Student: The target is a Pseudomonas transcriptional regulator: MNGDDSPIEFRDREHISLFLSGSLEGGSIDDAAEAFGVVIRAYGVDKMARESRLSVEHLARSFGDRGDPDLSTVLAVMKVLDILLTTRVKDEREDD

The starting binder is a nanobody, numbered sequentially along its chain: EVQLVESGGGLVQAGGSLRLSCVASGITSNFDWAAWYRQPPGNERDWVATIYGEMTFYADSVKGRFTVSRDNAKNTLYLQMNSLEPEDTATYYCWDRKNRIWGQGTLVTVSS

The two are predicted to dock like this:
């Protein structure tokens, strides 16, 4: 396996998905933005910017501390990560 | 007064190892979601590693050399740093999501 653009391994994507899902279920935009920011930095900020067609500055602003990313930005990042956004009905015992 | 206190920094030769510790003071934190950042002299604070539950994430520059971990019994977050390079010279900070606070930092200097 050789090259700068090696695909994310399947196991890494599962871990990324679990992390992002957990951050979203808490309902805090700050937590969600932080989690995406971590994933973007682990992926490579320049690589993400290139592949999502977003600027490095836009990514930093959207997913930094206290970021407030719009949905199109979130979906663009998720598309690069090859992770789907889905919804489910909340379990009656899932509060908070 | 709630704070995080880093320790374990110092002067080390390139290729050496250090273990940083971060202890929560005035609060109880399990560091379920926590991170290490570093600020090289004269530069912005950079992300190093994050721990979330049993998962860990690392900046590309430290993968394979640094390991983040926690010891819940000691209320302590760790960063094991191996194969240190001069470029790792920085003040290292811990961050705790639960309390959204930063530590005061511990200086690591790696000499060639």
């Amino acid at each position: 396996m050789n090259g700068d653009d090696s695909p994310i391994e399947f196991r890494d994507r599962e871990h990324i998905s679990l992390f992002l899902s957990g951050s979203l279920e808490g309902g805090s935009i700050d937590d969600a933005a932080e989690a995406f920011g971590v994933v973007i930095r682990a992926y490579g900020v320049d690589k993400m910017a290139r592949e999502s067609r977003l600027s490095v500055e836009h990514l930093a602003r959207s997913f930094g501390d206290r970021g407030d990313p719009d949905l199109s930005t979130v979906l663009a990042v998720m598309k690069v990560l090859d992770i789907l956004l889905t919804t489910r009905v909340k379990d009656e015992r899932e509060d908070d | 007064e709630v704070q995080l206190v880093e320790s374990g920094g110092g002067l080390v030769q390139a290729g050496g190892s250090l273990r940083l510790s971060c202890v929560a003071s005035g609060i109880t934190s399990n560091f379920d979601w926590a991170a290490w950042y570093r600020q090289p002299p004269g530069n912005e604070r950079d992300w190093v590693a994050t721990i979330y539950g049993e998962m860990t994430f690392y900046a590309d520059s430290v993968k394979g050399r640094f390991t983040v971990s926690r010891d819940n019994a000691k209320n302590t977050l760790y960063l094991q740093m191996n194969s240190l390079e001069p470029e790792d010279t920085a003040t290292y900070y811990c961050w705790d999501r639960k309390n959204r606070i930063w530590g005061q930092g511990t200086l690591v200097t790696v000499s060639s």

Where do they meet?

Tutor: On a mostly helical surface, where the target's L18, F19, V38 and A42 offer nonpolar side chains beside the acidic D30, D31 and E34. The binder's CDR2 and framework W47 cover the nonpolar part, CDR3 faces the acids, and W33 in CDR1 spans both. All structures and outcomes here are computed predictions, judged at the interface rather than measured.

Student: In the first round, could F57N with R97M weaken the interaction?

Tutor: Yes, it is predicted to weaken it greatly. Binder F57 lies against target F19 and V38, while binder R97 forms a salt bridge with target D31. The mutant has no reliable pose, and losing either the ring or the charge could be responsible. The starting design remains our template, the best so far.

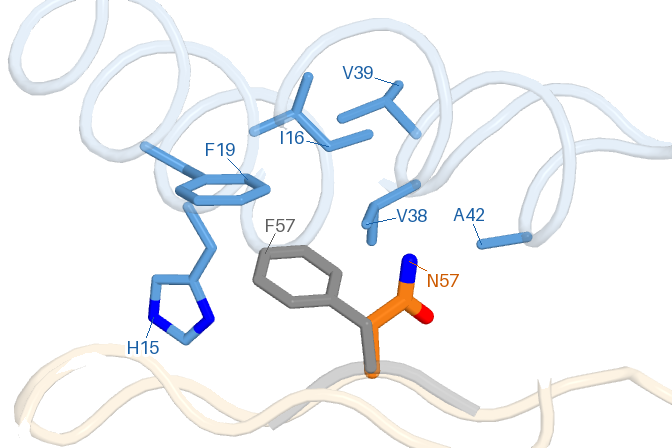
F57N overlaid on the earlier pose, with the old side chain gray, the new one orange, and target residues including F19 and V38 blue. Dashes in these pictures mark polar contacts in a single prediction; the description keeps to bonds found in a majority of the models.

Student: What does R100I do to binding?

Tutor: It weakens predicted binding. R100 in CDR3 also pairs with target D31, which uncharged isoleucine cannot do. The mutant's placement is uncertain, but the lost charge is a plausible cause.

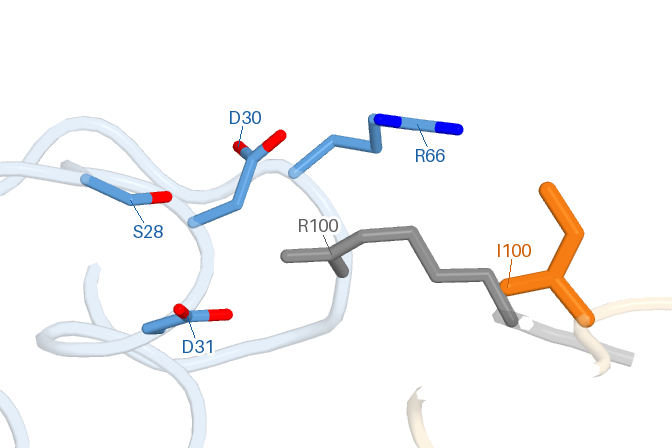
R100I overlaid on the earlier pose, near target S28, D30 and D31.

Student: What's the binding outcome of M55I with R97G?

Tutor: A predicted reduction. M55 in CDR2 rests on target H15, L18 and F19, and glycine at binder position 97 gives up the bridge to target D31. Isoleucine stays nonpolar, so I suspect the glycine, though the mutations come together and yield no dependable pose.

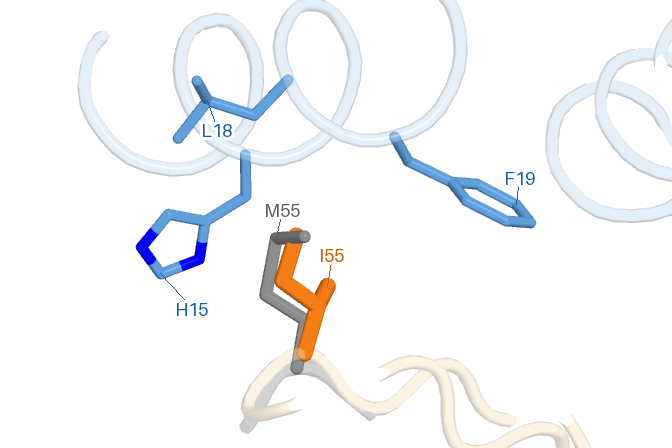
M55I overlaid on the earlier pose, beside target H15, L18 and F19.

Student: Is M55R with R97Y a favourable change?

Tutor: It is predicted to be neutral, so the template stays. The binder sits differently, with R55 pairing with target E34 and Y97 lying against target H15. Charge still finds the acidic side, but a different pose says little about how these residues suit the original one.

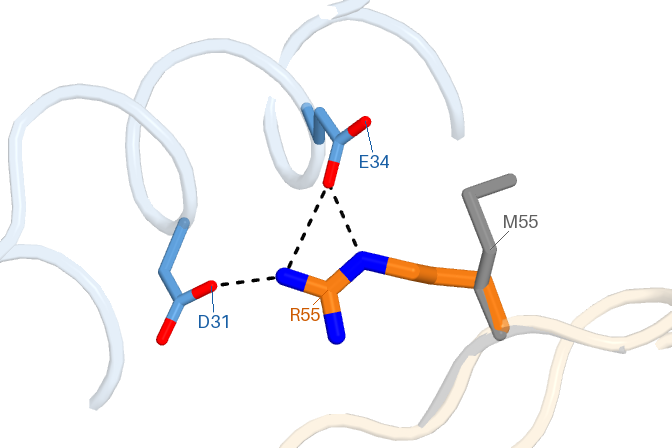
M55R near target D31 and E34, with the old binder overlaid on the new pose.

Student: Is T28I with Y58F likely to make the binder stickier?

Tutor: Yes, it is predicted to be stickier, and this becomes the template. Position 28 in CDR1 has no lasting target contact before or after, and position 58 in CDR2 merely loses a glancing touch on target A42. The contacts don't explain the gain.

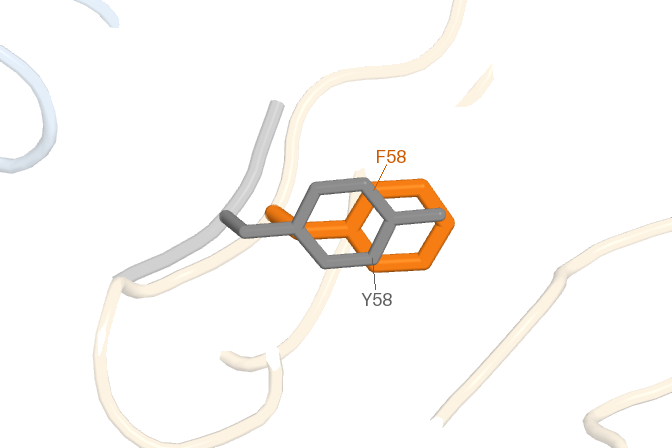
Y58F, with no target residue close enough to draw.

Student: Could R100M weaken the interaction?

Tutor: Yes, weaker binding is expected. The template's R100 hydrogen-bonds to target S28 and pairs with D31, whereas methionine holds on to neither. Binder R97 gains contacts with target D30 and E34, but binder W33 loses target S23, and binder Y37 and W95 lose E34. A long side chain without the charge seems insufficient.

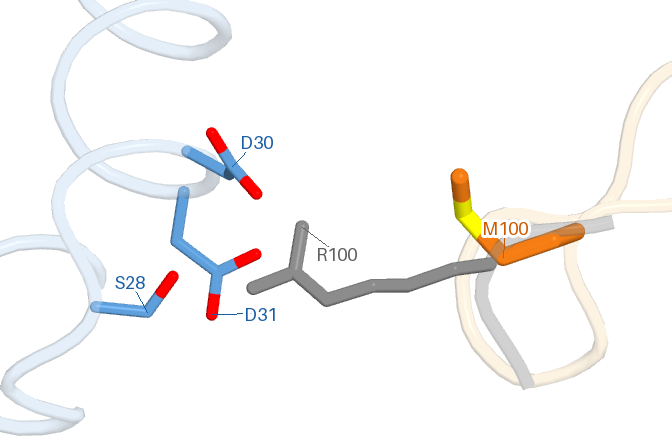
R100M beside target S28, D30 and D31.

Student: What does M55L with W95Y do to binding?

Tutor: It strengthens predicted binding, and both mutations join the template. Leucine keeps methionine's contacts with target H15, L18 and F19. In CDR3, the smaller Y95 leaves target E34, and binder Y37 loses its hydrogen bond there. Meanwhile, binder R97 settles against E34 and hydrogen-bonds to the target's D30 backbone, and binder F57 reaches target A42. That rearrangement may help, but neither mutation can take sole credit.

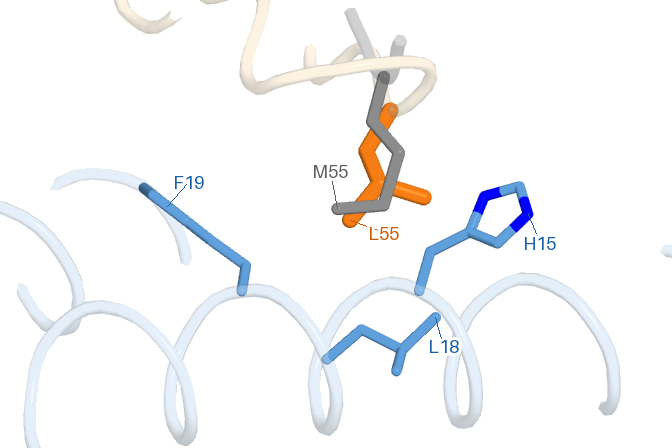
M55L beside target H15, L18 and F19.

Student: Would F58H with R100K be favourable?

Tutor: No, the prediction is unfavourable. Binder position 58 grazes target A42 either way. The template's R100 now bridges to target D30 and D31, while lysine only brushes D30, and the return of binder Y37's hydrogen bond to target E34 doesn't compensate. Arginine's broad charged group may span these acids better, though histidine could share the blame.

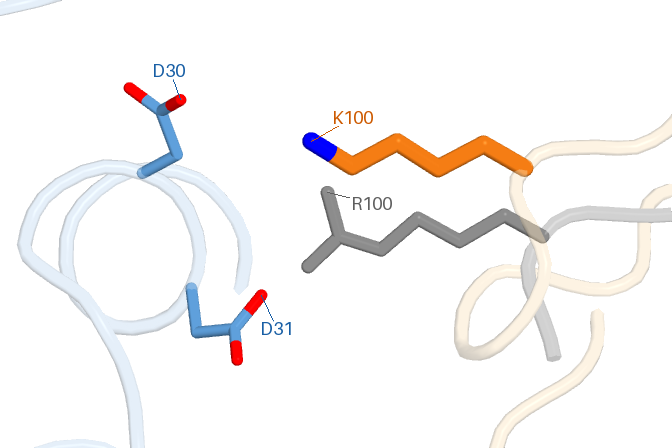
R100K beside target D30 and D31.

Student: Is W33L with T50M likely to make the binder stickier?

Tutor: No, it is predicted to be far less sticky. Binder W33 spreads across target F19, S23, D31, E34 and A35, and T50 in CDR2 meets target V38. No trustworthy pose emerges; leucine may cover too little, or methionine may crowd the interface.

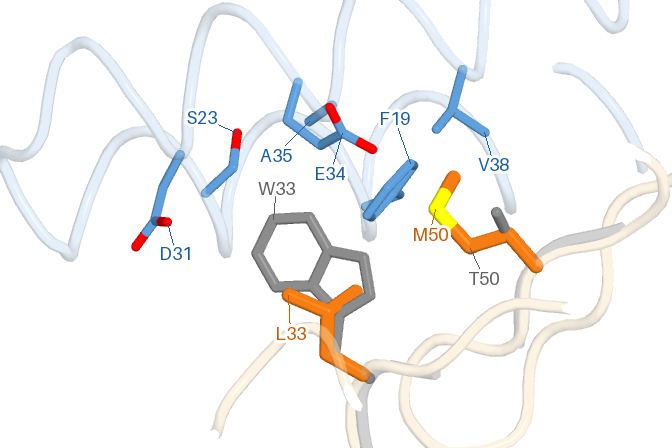
W33L and T50M overlaid on the earlier pose, near target F19, E34 and V38.

Student: Could T50N alone weaken the interaction?

Tutor: Yes, the predicted loss is large, with no clear pose. Threonine's compact, methyl-bearing branch probably suits target V38 better than asparagine's polar amide does. Even a small residue can matter greatly.

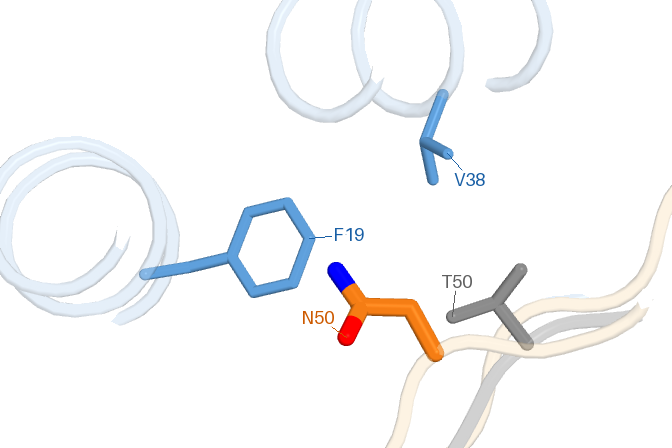
T50N beside target F19 and V38.

Student: What does L55I do to binding?

Tutor: It strengthens modelled binding and enters the template. Isoleucine keeps target H15 and L18 but lets go of F19, while binder F57 gains target V39. Branching nearer the backbone may let the neighbouring ring fit better. This also supports suspecting R97G in the third round, although the template differs.

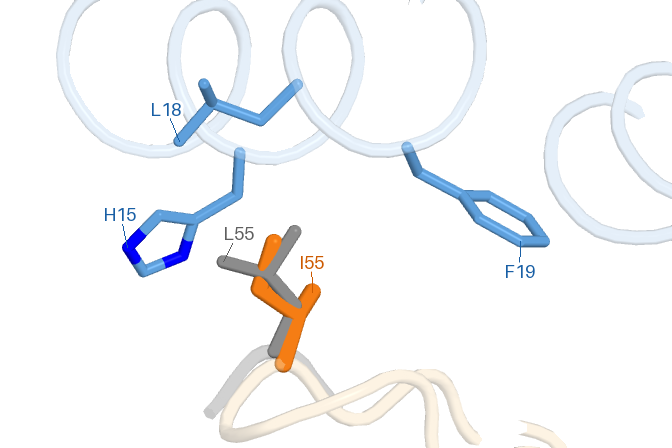
L55I beside target H15, L18 and F19.

Student: What's the binding outcome of Y52L with R97M?

Tutor: A large predicted reduction, without a reliable pose. Y52 in CDR2 leans on target F19, while binder R97 engages the target's D30 backbone, D31 and E34. The replacements remove an aromatic ring and a charged hydrogen-bond donor, and either loss could matter.

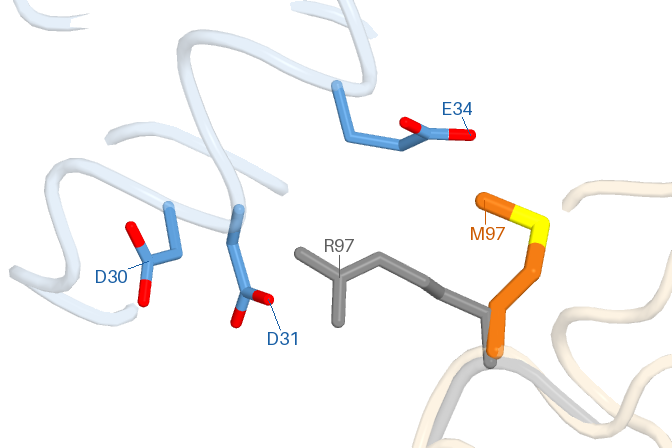
R97M overlaid on the earlier pose, near target D30, D31 and E34.

Student: Is D32Y with F58Y a favourable change?

Tutor: It is computed to be neutral, so neither is kept. Position 32 in CDR1 has no stable target contact either way, and binder position 58 still skims target A42. Binder R97 loses its packing against target D31 but keeps the salt bridge. These peripheral positions seem to tolerate tyrosine.

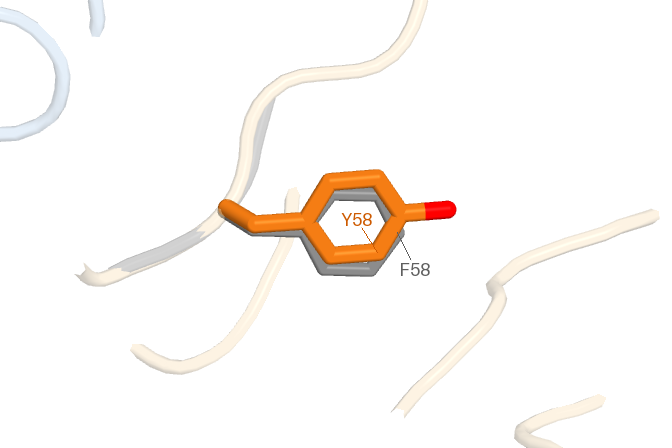
F58Y, with no target residue near enough to show.

Student: Could I55H with F58I weaken the interaction?

Tutor: Yes, it is expected to weaken it sharply. Histidine still meets target H15 and L18, and binder position 58 still grazes target A42. However, binder F57, between the mutations, loses target V39 and A42. Its fit may depend on its neighbours.

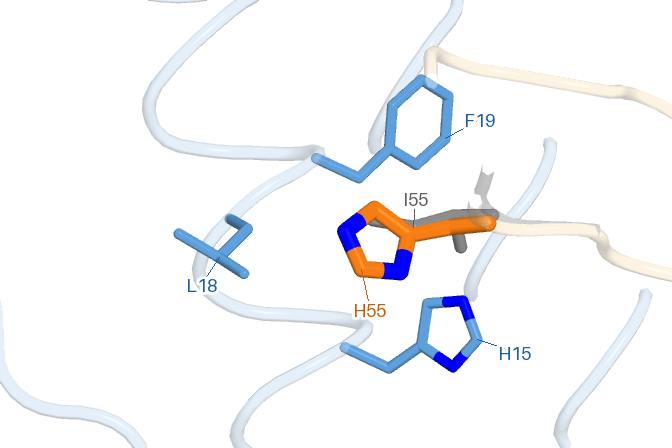
I55H beside target H15, L18 and F19.

Student: What does Y52F with I55D do to binding?

Tutor: It greatly weakens predicted binding. Phenylalanine keeps the contact with target F19. Aspartate hydrogen-bonds to target H15 but abandons L18, and binder F57 loses target V39. Placing a charge by this nonpolar patch is probably costly, though tyrosine's missing hydroxyl may also count.

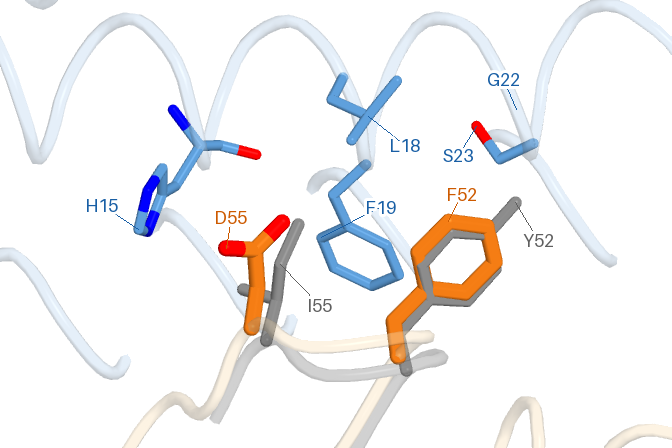
Y52F and I55D near target H15, L18 and F19.

Student: What's the binding outcome of Y52S with R100N?

Tutor: A steep predicted drop, with the binder's placement unresolved. Serine lacks the ring that meets target F19, and short, neutral asparagine cannot form salt bridges with target D30 and D31. Both parts of the interface may suffer.

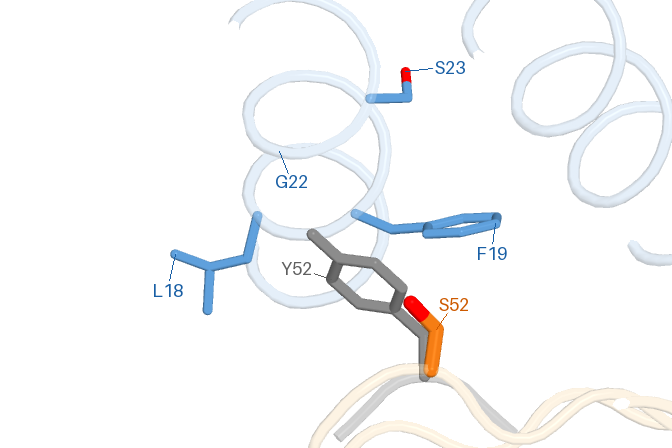
Y52S overlaid on the earlier pose, near target L18, F19, G22 and S23.

Student: Would W33F with Y52L be favourable?

Tutor: No, it is predicted to be strongly unfavourable, and no convincing pose appears. Both original rings touch target F19. Their replacements are nonpolar but smaller, which suggests that size and shape matter at one or both positions.

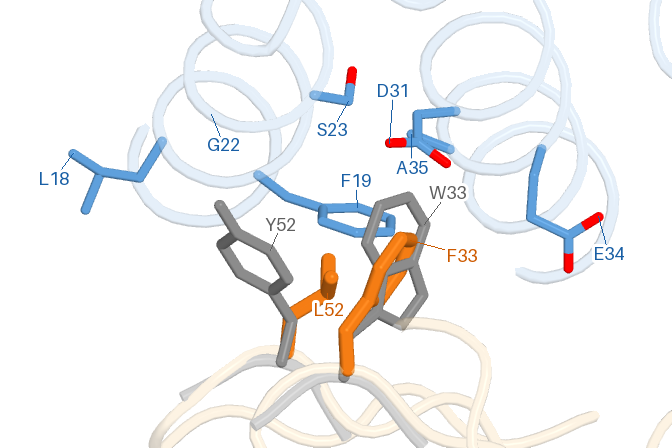
W33F and Y52L overlaid on the earlier pose, near target F19, S23, D31 and E34.

Student: Is Y52I with I55N likely to make the binder stickier?

Tutor: No, it is expected to be much less sticky. The mutations remove the ring beside target F19 and put a polar amide where isoleucine meets target H15 and L18. Poorer nonpolar packing is plausible, but there is no firm pose to confirm it.

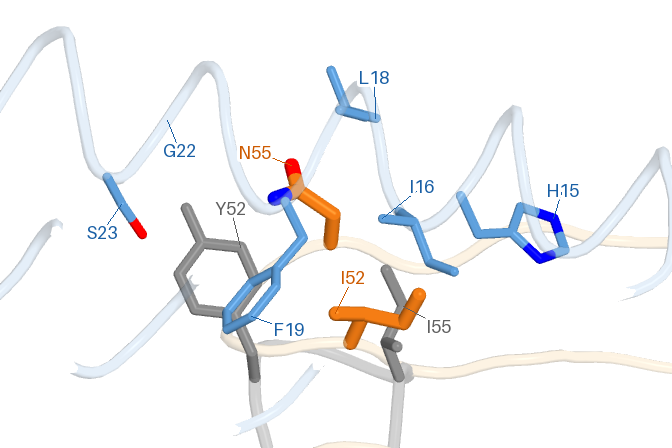
Y52I and I55N near target H15, L18 and F19.

Student: Which design is best overall?

Tutor: The one carrying T28I, M55I, Y58F and W95Y, with a confidently modelled interface and far better predicted binding than the start: EVQLVESGGGLVQAGGSLRLSCVASGIISNFDWAAWYRQPPGNERDWVATIYGEITFFADSVKGRFTVSRDNAKNTLYLQMNSLEPEDTATYYCYDRKNRIWGQGTLVTVSS

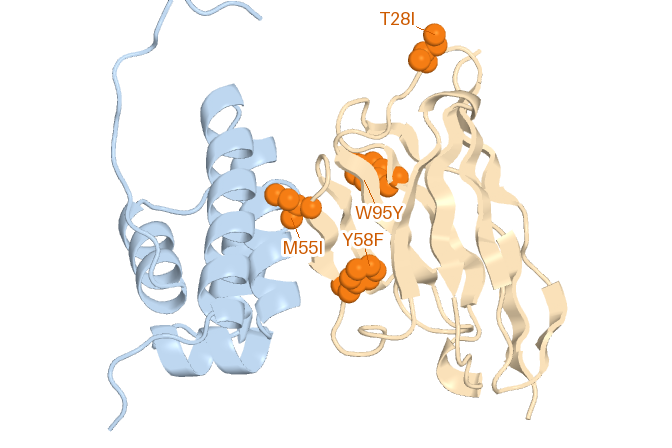
The final complex, with the target pale blue, the binder pale orange, and side chains that differ from the start as orange spheres.

Student: So what does this target want from a binder?

Tutor: The predictions favour close nonpolar packing beside arginines that meet its acids. The binder's aromatic W33, Y52 and F57 gather around target F19, with F57 also reaching I16, V38, V39 and A42. Binder W47 and the compact T50 cover target V38, and isoleucine is preferred at 55, against target H15 and L18. Binder R97 and R100 engage target D30 and D31, while framework Y37 and K63 hydrogen-bond to target E34 and the A42 backbone, respectively.

The evidence is cleanest for T50, I55 and R100, where single mutations isolate the effect; support for W33, Y52, F57 and R97 comes from paired mutations. In this pose, the predictions argue against shrinking those rings, removing either arginine, or putting strongly polar side chains at binder positions 50 and 55.